User: How does an antibody grip a surface where greasy side chains lie among positively charged lysines? That is the problem posed by this largely helical site on a putative pre-16S rRNA nuclease from the Microgenomates group.

The target sequence is: MLLGIDYGLRNIGLAVSEGDFATPIGTVKVKNVKEALTAVSQIVSKWDISKIVVGVSEGKSKASALAFGTKLKSMLTLPLDYIDETLSSHEARTLRTKNRLEKDKEHAQAAAVILQRWLDSRSEI

The starting antibody Fv is: VH: EVQLVESGGGLVQPGGSLRLSCAASGFDFDLYTMHWVRQAPGKGLEWVAATWAAFGHTTYADSVKGRFTISADTSKNTAYLQMNSLRAEDTAVYYCAREKTPYSLELGYWGQGTLVTVSS VL: DIQMTQSPSSLSASVGDRVTITCRASQSIYELFAWYQQKPGKAPKLLIYSASSLQSGVPSRFSGSRSGTDFTLTISSLQPEDFATYYCQQYDDGHTFGQGTKVEIK

Folding the sequences together gives this model.
């Protein structure tokens, strides 16, 4: 099982795949990086995750996403790749969220876009 | 104010043991990874070990695996480096360091170091 | 293992000179890279993080840049207090320092 992550300081979008299609599984609200790593570690165990994909985008959030991925890779000893997500959260928001539940789905949908982009890039090899 | 104070350095014979301490203050100890970095006389910096006490997570350089153990006591805000089976090449100033922020990995805060000399 | 090849190992320059120090990673490490300054008898001091971001309190004459796996520290106008040894570090996979560059002022 593969895990896609849309990392934010307060919200973490999650998606999974068995190999072909990425499916959003939810958003976790976190207060700090310790809670973020705890939540992801629990998901990795629950879904028997064997590879992680973290979205990164240019700008101020890139450094924190890279650092989160490195901490996660070190703690879990799992393969971890980064994928350019510059438009992933934007692509999810083009569906025009109208309430809190749709905003929560936005982060999970962004994680699915991230993971799907990685899956698609793998098949071009 | 972030402060890191190393102690426990000294002279020890090859094959001996020594325990270093890093007393930390001015931050939430559970949010950070604590590091040991050493510098042999006249040489460059070498990363040694790290611990994130909140997760019980530890990592080591290959040169010290099996001989050194990093640990922490969260109630005392103190990280430790237990050094066993010491060799002459372990002679160095040992620095304690902390990440710049909980969201980063670069070493933003350093102690003044403690000298370990391994000599017959 | 990620290797960091730092050059030169030492240099001598005059006050006011532009100084450039380079570090090459053996594989992609993104911006998970820092520069440190160390003066004799002192602990290292973080200078630049995330390849190009200045640490608080570091003078603007210091700058960092990345081109692929090549990282550069530049001092635009060398000052007497810049006499030190400089170390690069990667933190993408484990932690690796370069060998250091000793900067001596003529």
């Amino acid at each position: 099982m593969l895990l896609g992550i849309d990392y934010g300081l307060r919200n973490i979008g999650l998606a999974v795949s068995e190999g072909d299609f990425a499916t959003p599984i939810g958003t976790v609200k976190v207060k700090n990086v310790k809670e973020a790593l705890t939540a992801v570690s629990q998901i990795v165990s629950k879904w028997d995750i064997s590879k992680i994909v973290v979205g990164v985008s240019e700008g101020k959030s890139k450094a924190s996403a890279l650092a989160f991925g490195t901490k996660l890779k070190s703690m879990l000893t799992l393969p971890l790749d980064y994928i350019d997500e510059t438009l992933s959260s934007h692509e999810a928001r083009t569906l025009r969220t109208k309430n809190r539940l749709e905003k929560d789905k936005e982060h999970a949908q962004a994680a699915a876009v991230i993971l799907q982009r990685w899956l698609d890039s793998r098949s071009e090899i | 104010e972030v402060q890191l104070v190393e102690s426990g350095g000294g002279l020890v014979q090859p094959g001996g043991s020594l325990r270093l301490s890093c007393a930390a203050s001015g931050f939430d100890f559970d949010l950070y990874t604590m590091h040991w970095v050493r510098q042999a006389p006249g040489k460059g910096l070498e990363w040694v070990a790290a611990t994130w006490a909140a997760f019980g997570h530890t990592t080591y350089a290959d040169s010290v695996k099996g001989r050194f153990t990093i640990s922490a006591d969260t109630s005392k805000n103190t990280a430790y480096l237990q050094m066993n089976s010491l060799r002459a090449e372990d002679t160095a100033v040992y620095y304690c360091a902390r990440e710049k922020t909980p969201y980063s990995l670069e070493l933003g805060y350093w102690g003044q170091g403690t000298l370990v000399t391994v000599s017959s | 293992d990620i290797q960091m090849t730092q050059s030169p190992s030492s240099l001598s320059a005059s006050v006011g000179d532009r100084v450039t120090i380079t570090c090459r990673a053996s594989q992609s490490i993104y911006e998970l890279f820092a520069w440190y300054q160390q003066k004799p008898g002192k602990a290292p001091k973080l200078l630049i993080y995330s390849a190009s971001s200045l640490q608080s309190g570091v003078p603007s004459r210091f700058s960092g840049s990345r081109s692929g796996t090549d990282f550069t520290l530049t001092i635009s106008s060398l000052q007497p207090e810049d006499f030190a040894t400089y170390y690069c570090q990667q933190y993408d996979d484990g932690h690796t320092f370069g060998q250091g560059t000793k900067v001596e002022i003529k």

Reply: It has to cover the nonpolar patches while leaving the charges access to water or polar partners. All structures and binding effects here are computed, and only experiments could confirm them. Numbering runs sequentially along each chain. Antibody residues carry VH or VL, and unlabelled residues belong to the target.

User: What does VH H57Q do?

Reply: It ranks lower than the start. In CDR-H2, the histidine hydrogen-bonds to S74 and rests against M75. Glutamine keeps the hydrogen bond but loses the methionine contact, which suggests that the ring's packing matters too.

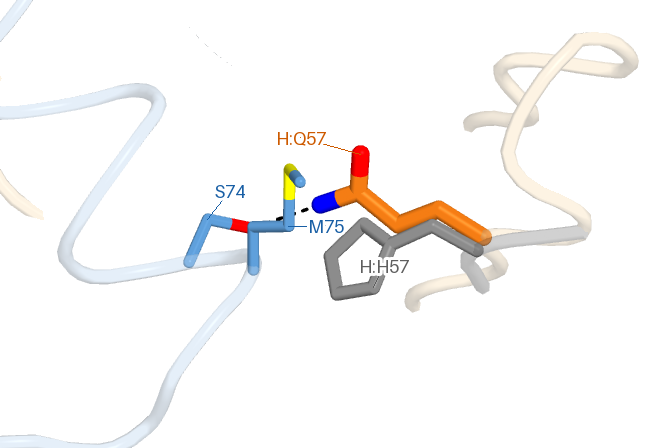
VH H57Q beside target S74 and M75, with the old side chain gray, the new one orange and target residues blue. Here and below, any dashes link polar atoms that lie close in one sampled model; only those that persist from model to model count as bonds in the text.

User: What about VH F55D?

Reply: The predicted effect is strongly negative. This CDR-H2 phenylalanine covers K34, L37, T38 and M75, while the aspartate variant has no reliable modelled pose. Placing a carboxylate against leucine and methionine is probably costly, even with a lysine nearby.

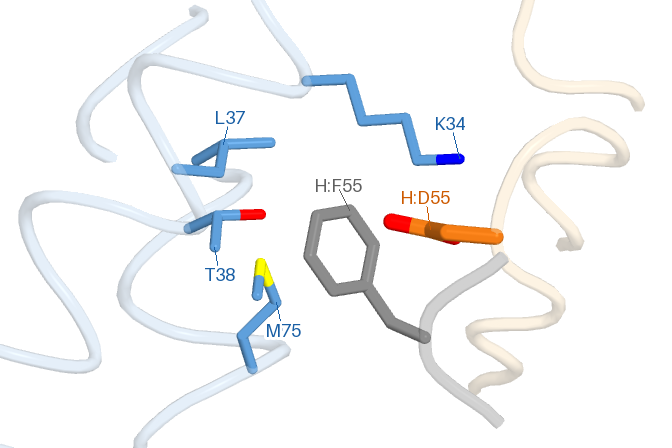
VH F55D with target K34, L37, T38 and M75.

User: How does VH Y103L fare?

Reply: It ranks far lower. The tyrosine reaches from CDR-H3 to L9, N32 and V33. With leucine the complex cannot be placed confidently, so hydrophobic character alone seems insufficient here.

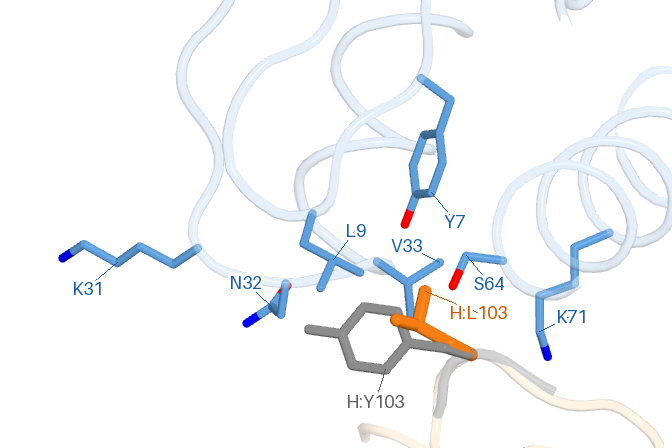
VH Y103L among target Y7, L9, K31, N32, V33, S64 and K71.

User: And VL L32R with VL Y91F?

Reply: The pair is computed to be highly unfavorable. VL L32 in CDR-L1 lies against L66, while VL Y91 in CDR-L3 only grazes T70. The new arrangement is uncertain. Arginine may suit a leucine neighbor poorly, but the lost hydroxyl could also contribute.

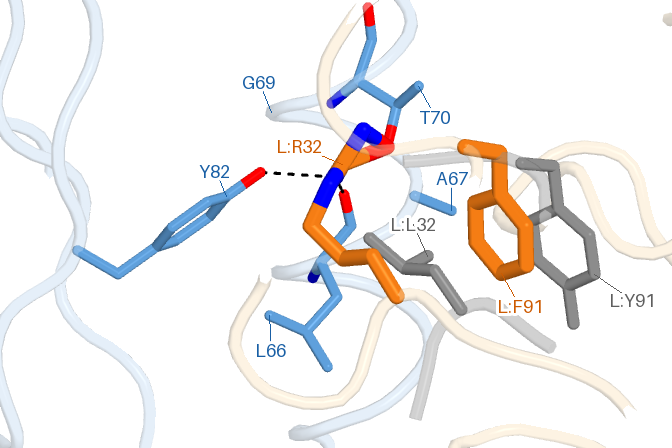
VL L32R and VL Y91F near target L66, A67, G69, T70 and Y82.

User: What happens with VH Y103F?

Reply: It is predicted to diminish binding sharply. Phenylalanine retains the ring that meets L9, N32 and V33, yet yields no dependable pose. The hydroxyl appears important, though tyrosine's modelled contacts do not explain why.

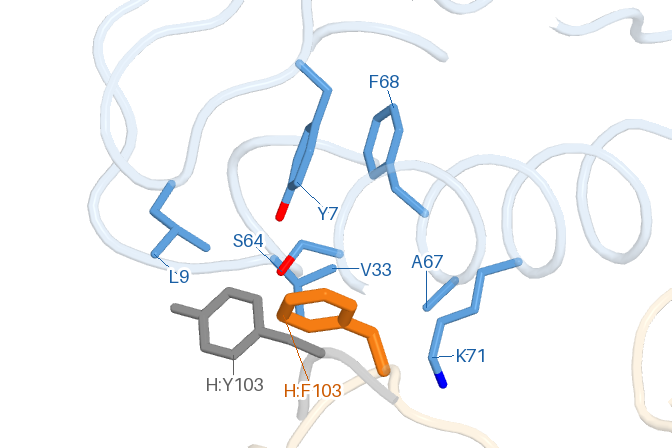
VH Y103F with target Y7, L9, V33, S64, A67, F68 and K71.

User: What about VH L31K plus VL D92F?

Reply: This variant ranks far lower. VH L31 in CDR-H1 leans on K34, and VL D92 in CDR-L3 has a salt bridge and a backbone hydrogen bond with K73. No trustworthy pose emerges. Putting lysine beside lysine and removing an acid could both hurt, but their effects cannot be separated.

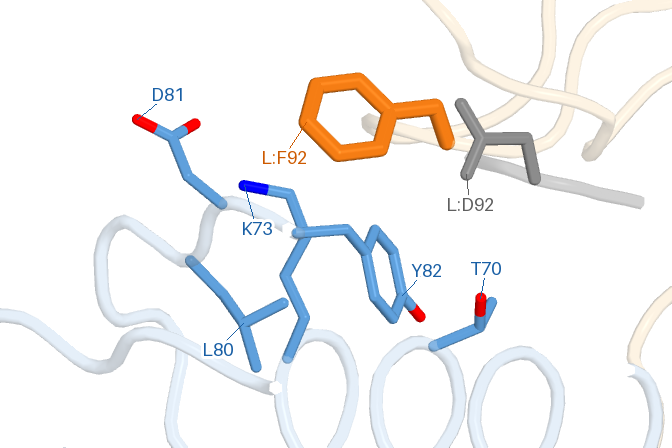
VL D92F near target T70, K73, L80, D81 and Y82.

User: What is the effect of VL E31L?

Reply: A large negative one is predicted. This CDR-L1 glutamate lies along K62 and forms a salt bridge with it. Leucine leaves the binding geometry unresolved, plausibly because it cannot pair with that charge.

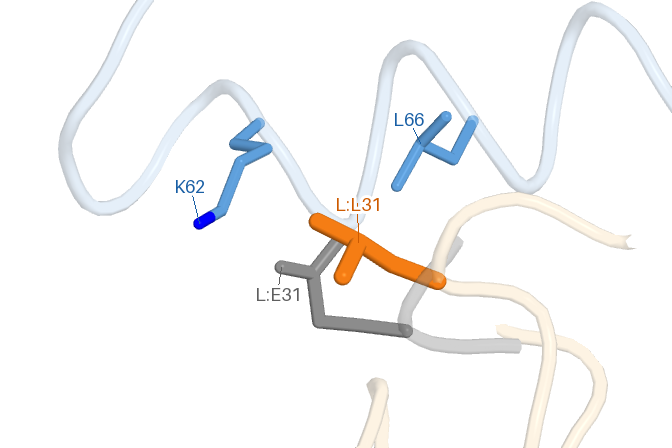
VL E31L beside target K62 and L66.

User: And VH Y103F together with VL E31Q?

Reply: They are computed to be very unfavorable, with no reliable pose. The tyrosine by L9 and V33 loses its hydroxyl, and the partner of K62 loses its charge. Since VH Y103F is already damaging alone, this says little about glutamine. The start remains the best design so far.

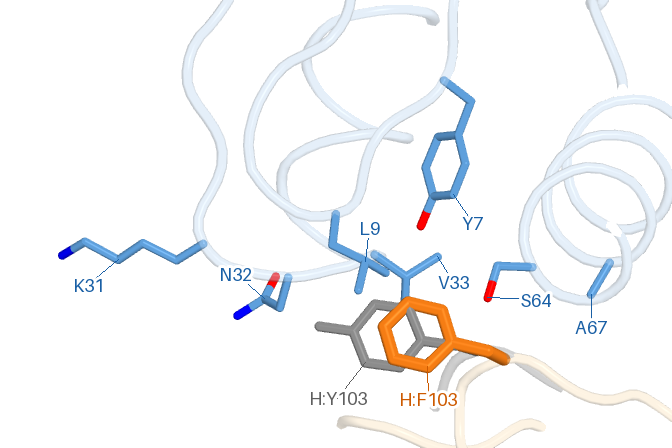
VH Y103F with target Y7, L9, K31, N32, V33, S64 and A67.

User: How do VH W52F and VL D92E fare?

Reply: Together they are predicted to boost binding, and both carry forward into the best design so far. The CDR-H2 tryptophan touches V33, K34, L37, K71 and M75, whereas phenylalanine touches only L37. At VL 92, the links to K73 give way to a backbone hydrogen bond with T70. VH L31 also gains contact with N32. A smaller ring may let the loops settle better, but the contacts offer no clear explanation, and neither change can take sole credit.

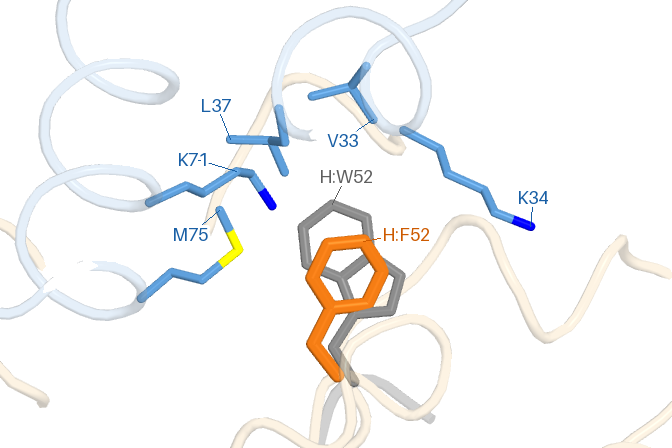
VH W52F among target V33, K34, L37, K71 and M75.

User: What does VH F55V do?

Reply: Its predicted effect is about neutral, so phenylalanine stays. Valine keeps M75 but gives up K34, L37 and T38, while VH F52 picks up K34. Given the aspartate result, this position seems to need nonpolar character more than a ring.

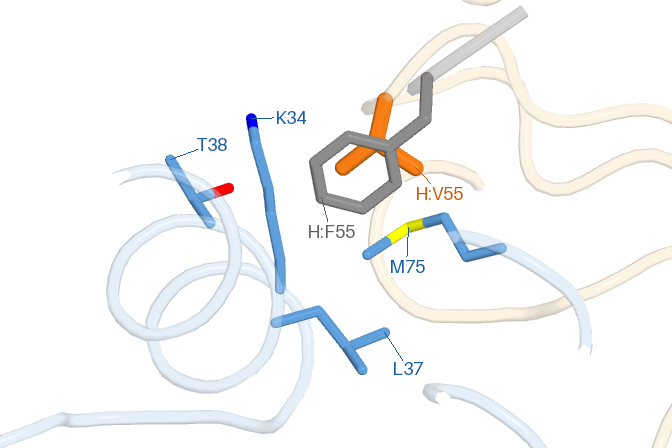
VH F55V with target K34, L37, T38 and M75.

User: What about VH Y103P with VH L105F?

Reply: These CDR-H3 changes rank far below the best design so far. Proline keeps V33 but trades L9 and N32 for Y7, A67 and F68. Phenylalanine retains leucine's contacts with T70 and K71 but loses A67.

Elsewhere, K71 loses its hydrogen bond to the VH S104 backbone and gains one to VH T33. VH L31 leaves N32, VH F52 meets K34, and VL L32 meets A67. The new contacts apparently fail to compensate for the old ones, and either change could be responsible.

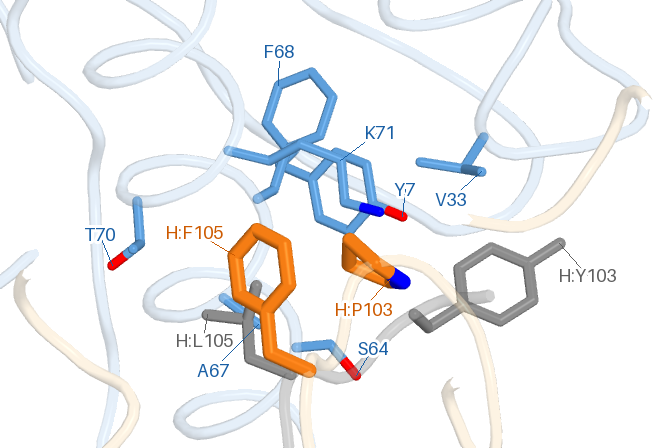
VH Y103P and VH L105F with target Y7, V33, S64, A67, F68, T70 and K71.

User: And VH F52M plus VL S50K?

Reply: The predicted effect is heavily negative. VH F52 sits against L37, and VL S50 in CDR-L2 just brushes A63. The variant's pose is too uncertain to interpret. Replacing a rigid ring with a flexible chain might hurt, as might adding positive charge near a lysine-rich surface.

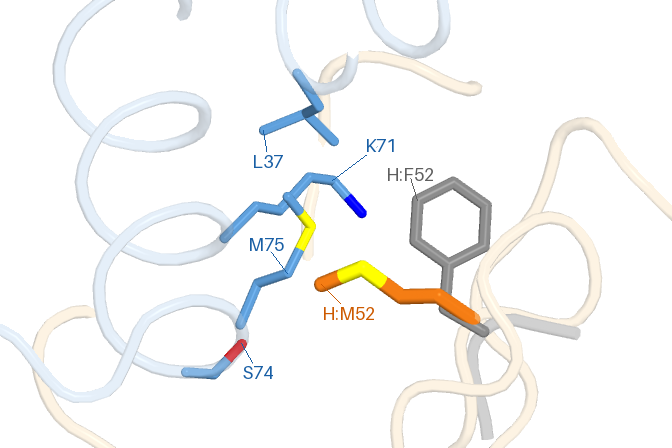
VH F52M near target L37, K71, S74 and M75.

User: How does VH D30H with VL Y30E fare?

Reply: It is predicted to diminish binding greatly, and no convincing pose results. VH D30 in CDR-H1 forms a salt bridge with K34, while VL Y30 in CDR-L1 covers L66 and Y82. An ion pair and an aromatic surface are removed together, so the cost cannot be assigned to either.

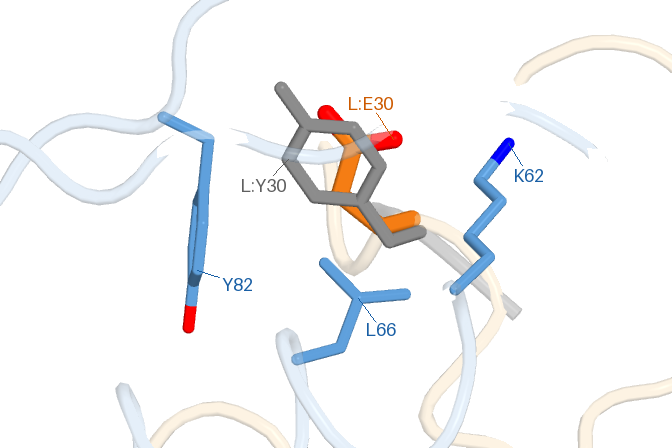
VL Y30E with target K62, L66 and Y82.

User: What happens with VH F55L?

Reply: It is computed to be favorable and joins the best design so far. Leucine keeps L37 while releasing K34, T38 and M75, and VH F52 gains K34. Valine allows that same gain without ranking higher, so leucine's advantage may lie in being long enough to reach L37 yet less bulky than phenylalanine.

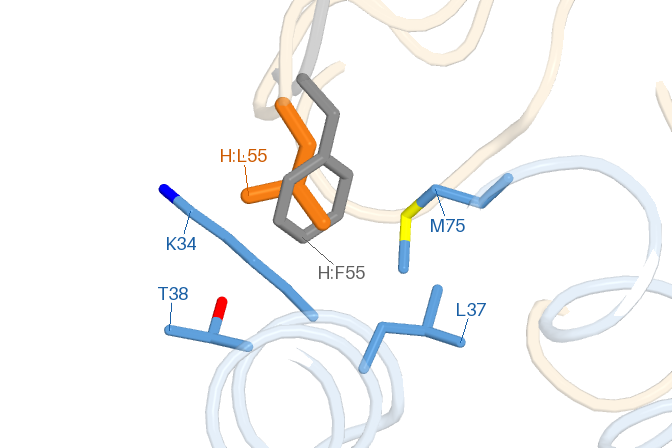
VH F55L with target K34, L37, T38 and M75.

User: What about VH Y103N and VL L32K?

Reply: The pair ranks far lower and lacks a credible pose. In the best design so far, the tyrosine touches L9 and V33 and the leucine touches L66. Both changes put polar groups by nonpolar target residues, a likely mismatch, though neither is examined alone.

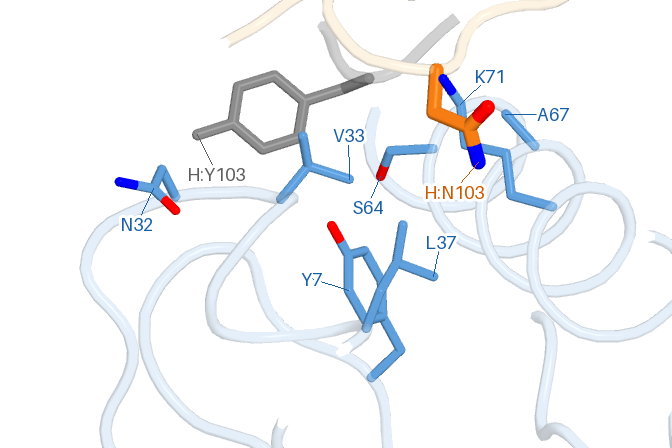
VH Y103N, laid onto the earlier design's pose, with target Y7, N32, V33, L37, S64, A67 and K71.

User: And VH A54S with VH P102E?

Reply: The predicted effect is positive, and both are kept. In CDR-H2, serine preserves alanine's contact with K34 and adds a hydrogen bond to it. In CDR-H3, glutamate retains proline's backbone hydrogen bond to K71, settles against N32 and V33, and hydrogen-bonds to the V33 backbone. VH L31 and VH L55 also gain contact with K34. Adding polar partners while preserving packing probably helps, although each change's share is unknown.

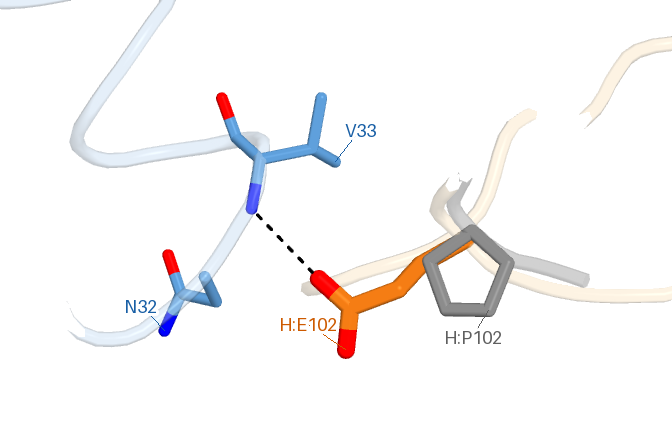
VH P102E beside target N32 and V33.

User: Which design comes out best overall?

Reply: The one combining VH W52F, VH A54S, VH F55L, VH P102E and VL D92E. It ranks far higher than the start, and its interface is confidently modelled.

Its sequence is: VH: EVQLVESGGGLVQPGGSLRLSCAASGFDFDLYTMHWVRQAPGKGLEWVAATFASLGHTTYADSVKGRFTISADTSKNTAYLQMNSLRAEDTAVYYCAREKTEYSLELGYWGQGTLVTVSS VL: DIQMTQSPSSLSASVGDRVTITCRASQSIYELFAWYQQKPGKAPKLLIYSASSLQSGVPSRFSGSRSGTDFTLTISSLQPEDFATYYCQQYEDGHTFGQGTKVEIK

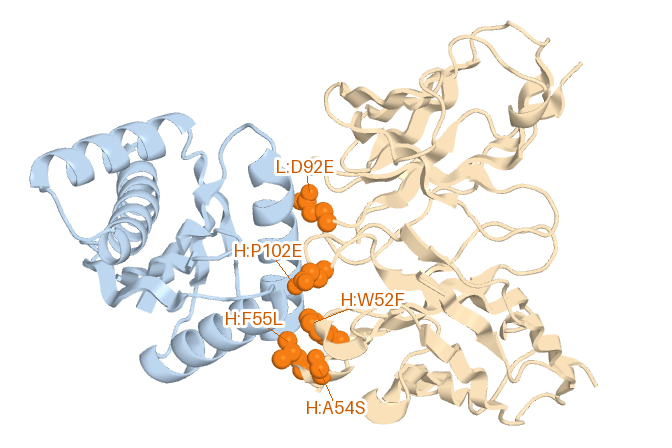
The whole final complex, with the target pale blue, the antibody pale orange and side chains that differ from the start as orange spheres.

User: So what does this target want from a binder?

Reply: The predictions favor moderately sized nonpolar side chains against K34 and L37, namely leucine at VH 55 and, on paired evidence, phenylalanine at VH 52. They prefer tyrosine at VH 103 against L9 and V33, and histidine at VH 57 for S74 and M75. VH L105 covers A67, T70 and K71, and VL Y30 and VL L32 cover L66, though these are only ever altered alongside other changes.

Around that packing, the favored design supplies polar partners: VL E31 for K62, VH E99 for K71, VH S54 for K34, VH E102 for the V33 backbone, and a backbone hydrogen bond between VL E92 and T70.

The predictions argue against aspartate at VH 55, removing the VL 31 acid, and replacing VH Y103, even with phenylalanine. Every variant that adds lysine or arginine also ranks far lower, though each carries a second change. Above all, they favor well-matched side chains over sheer contact area.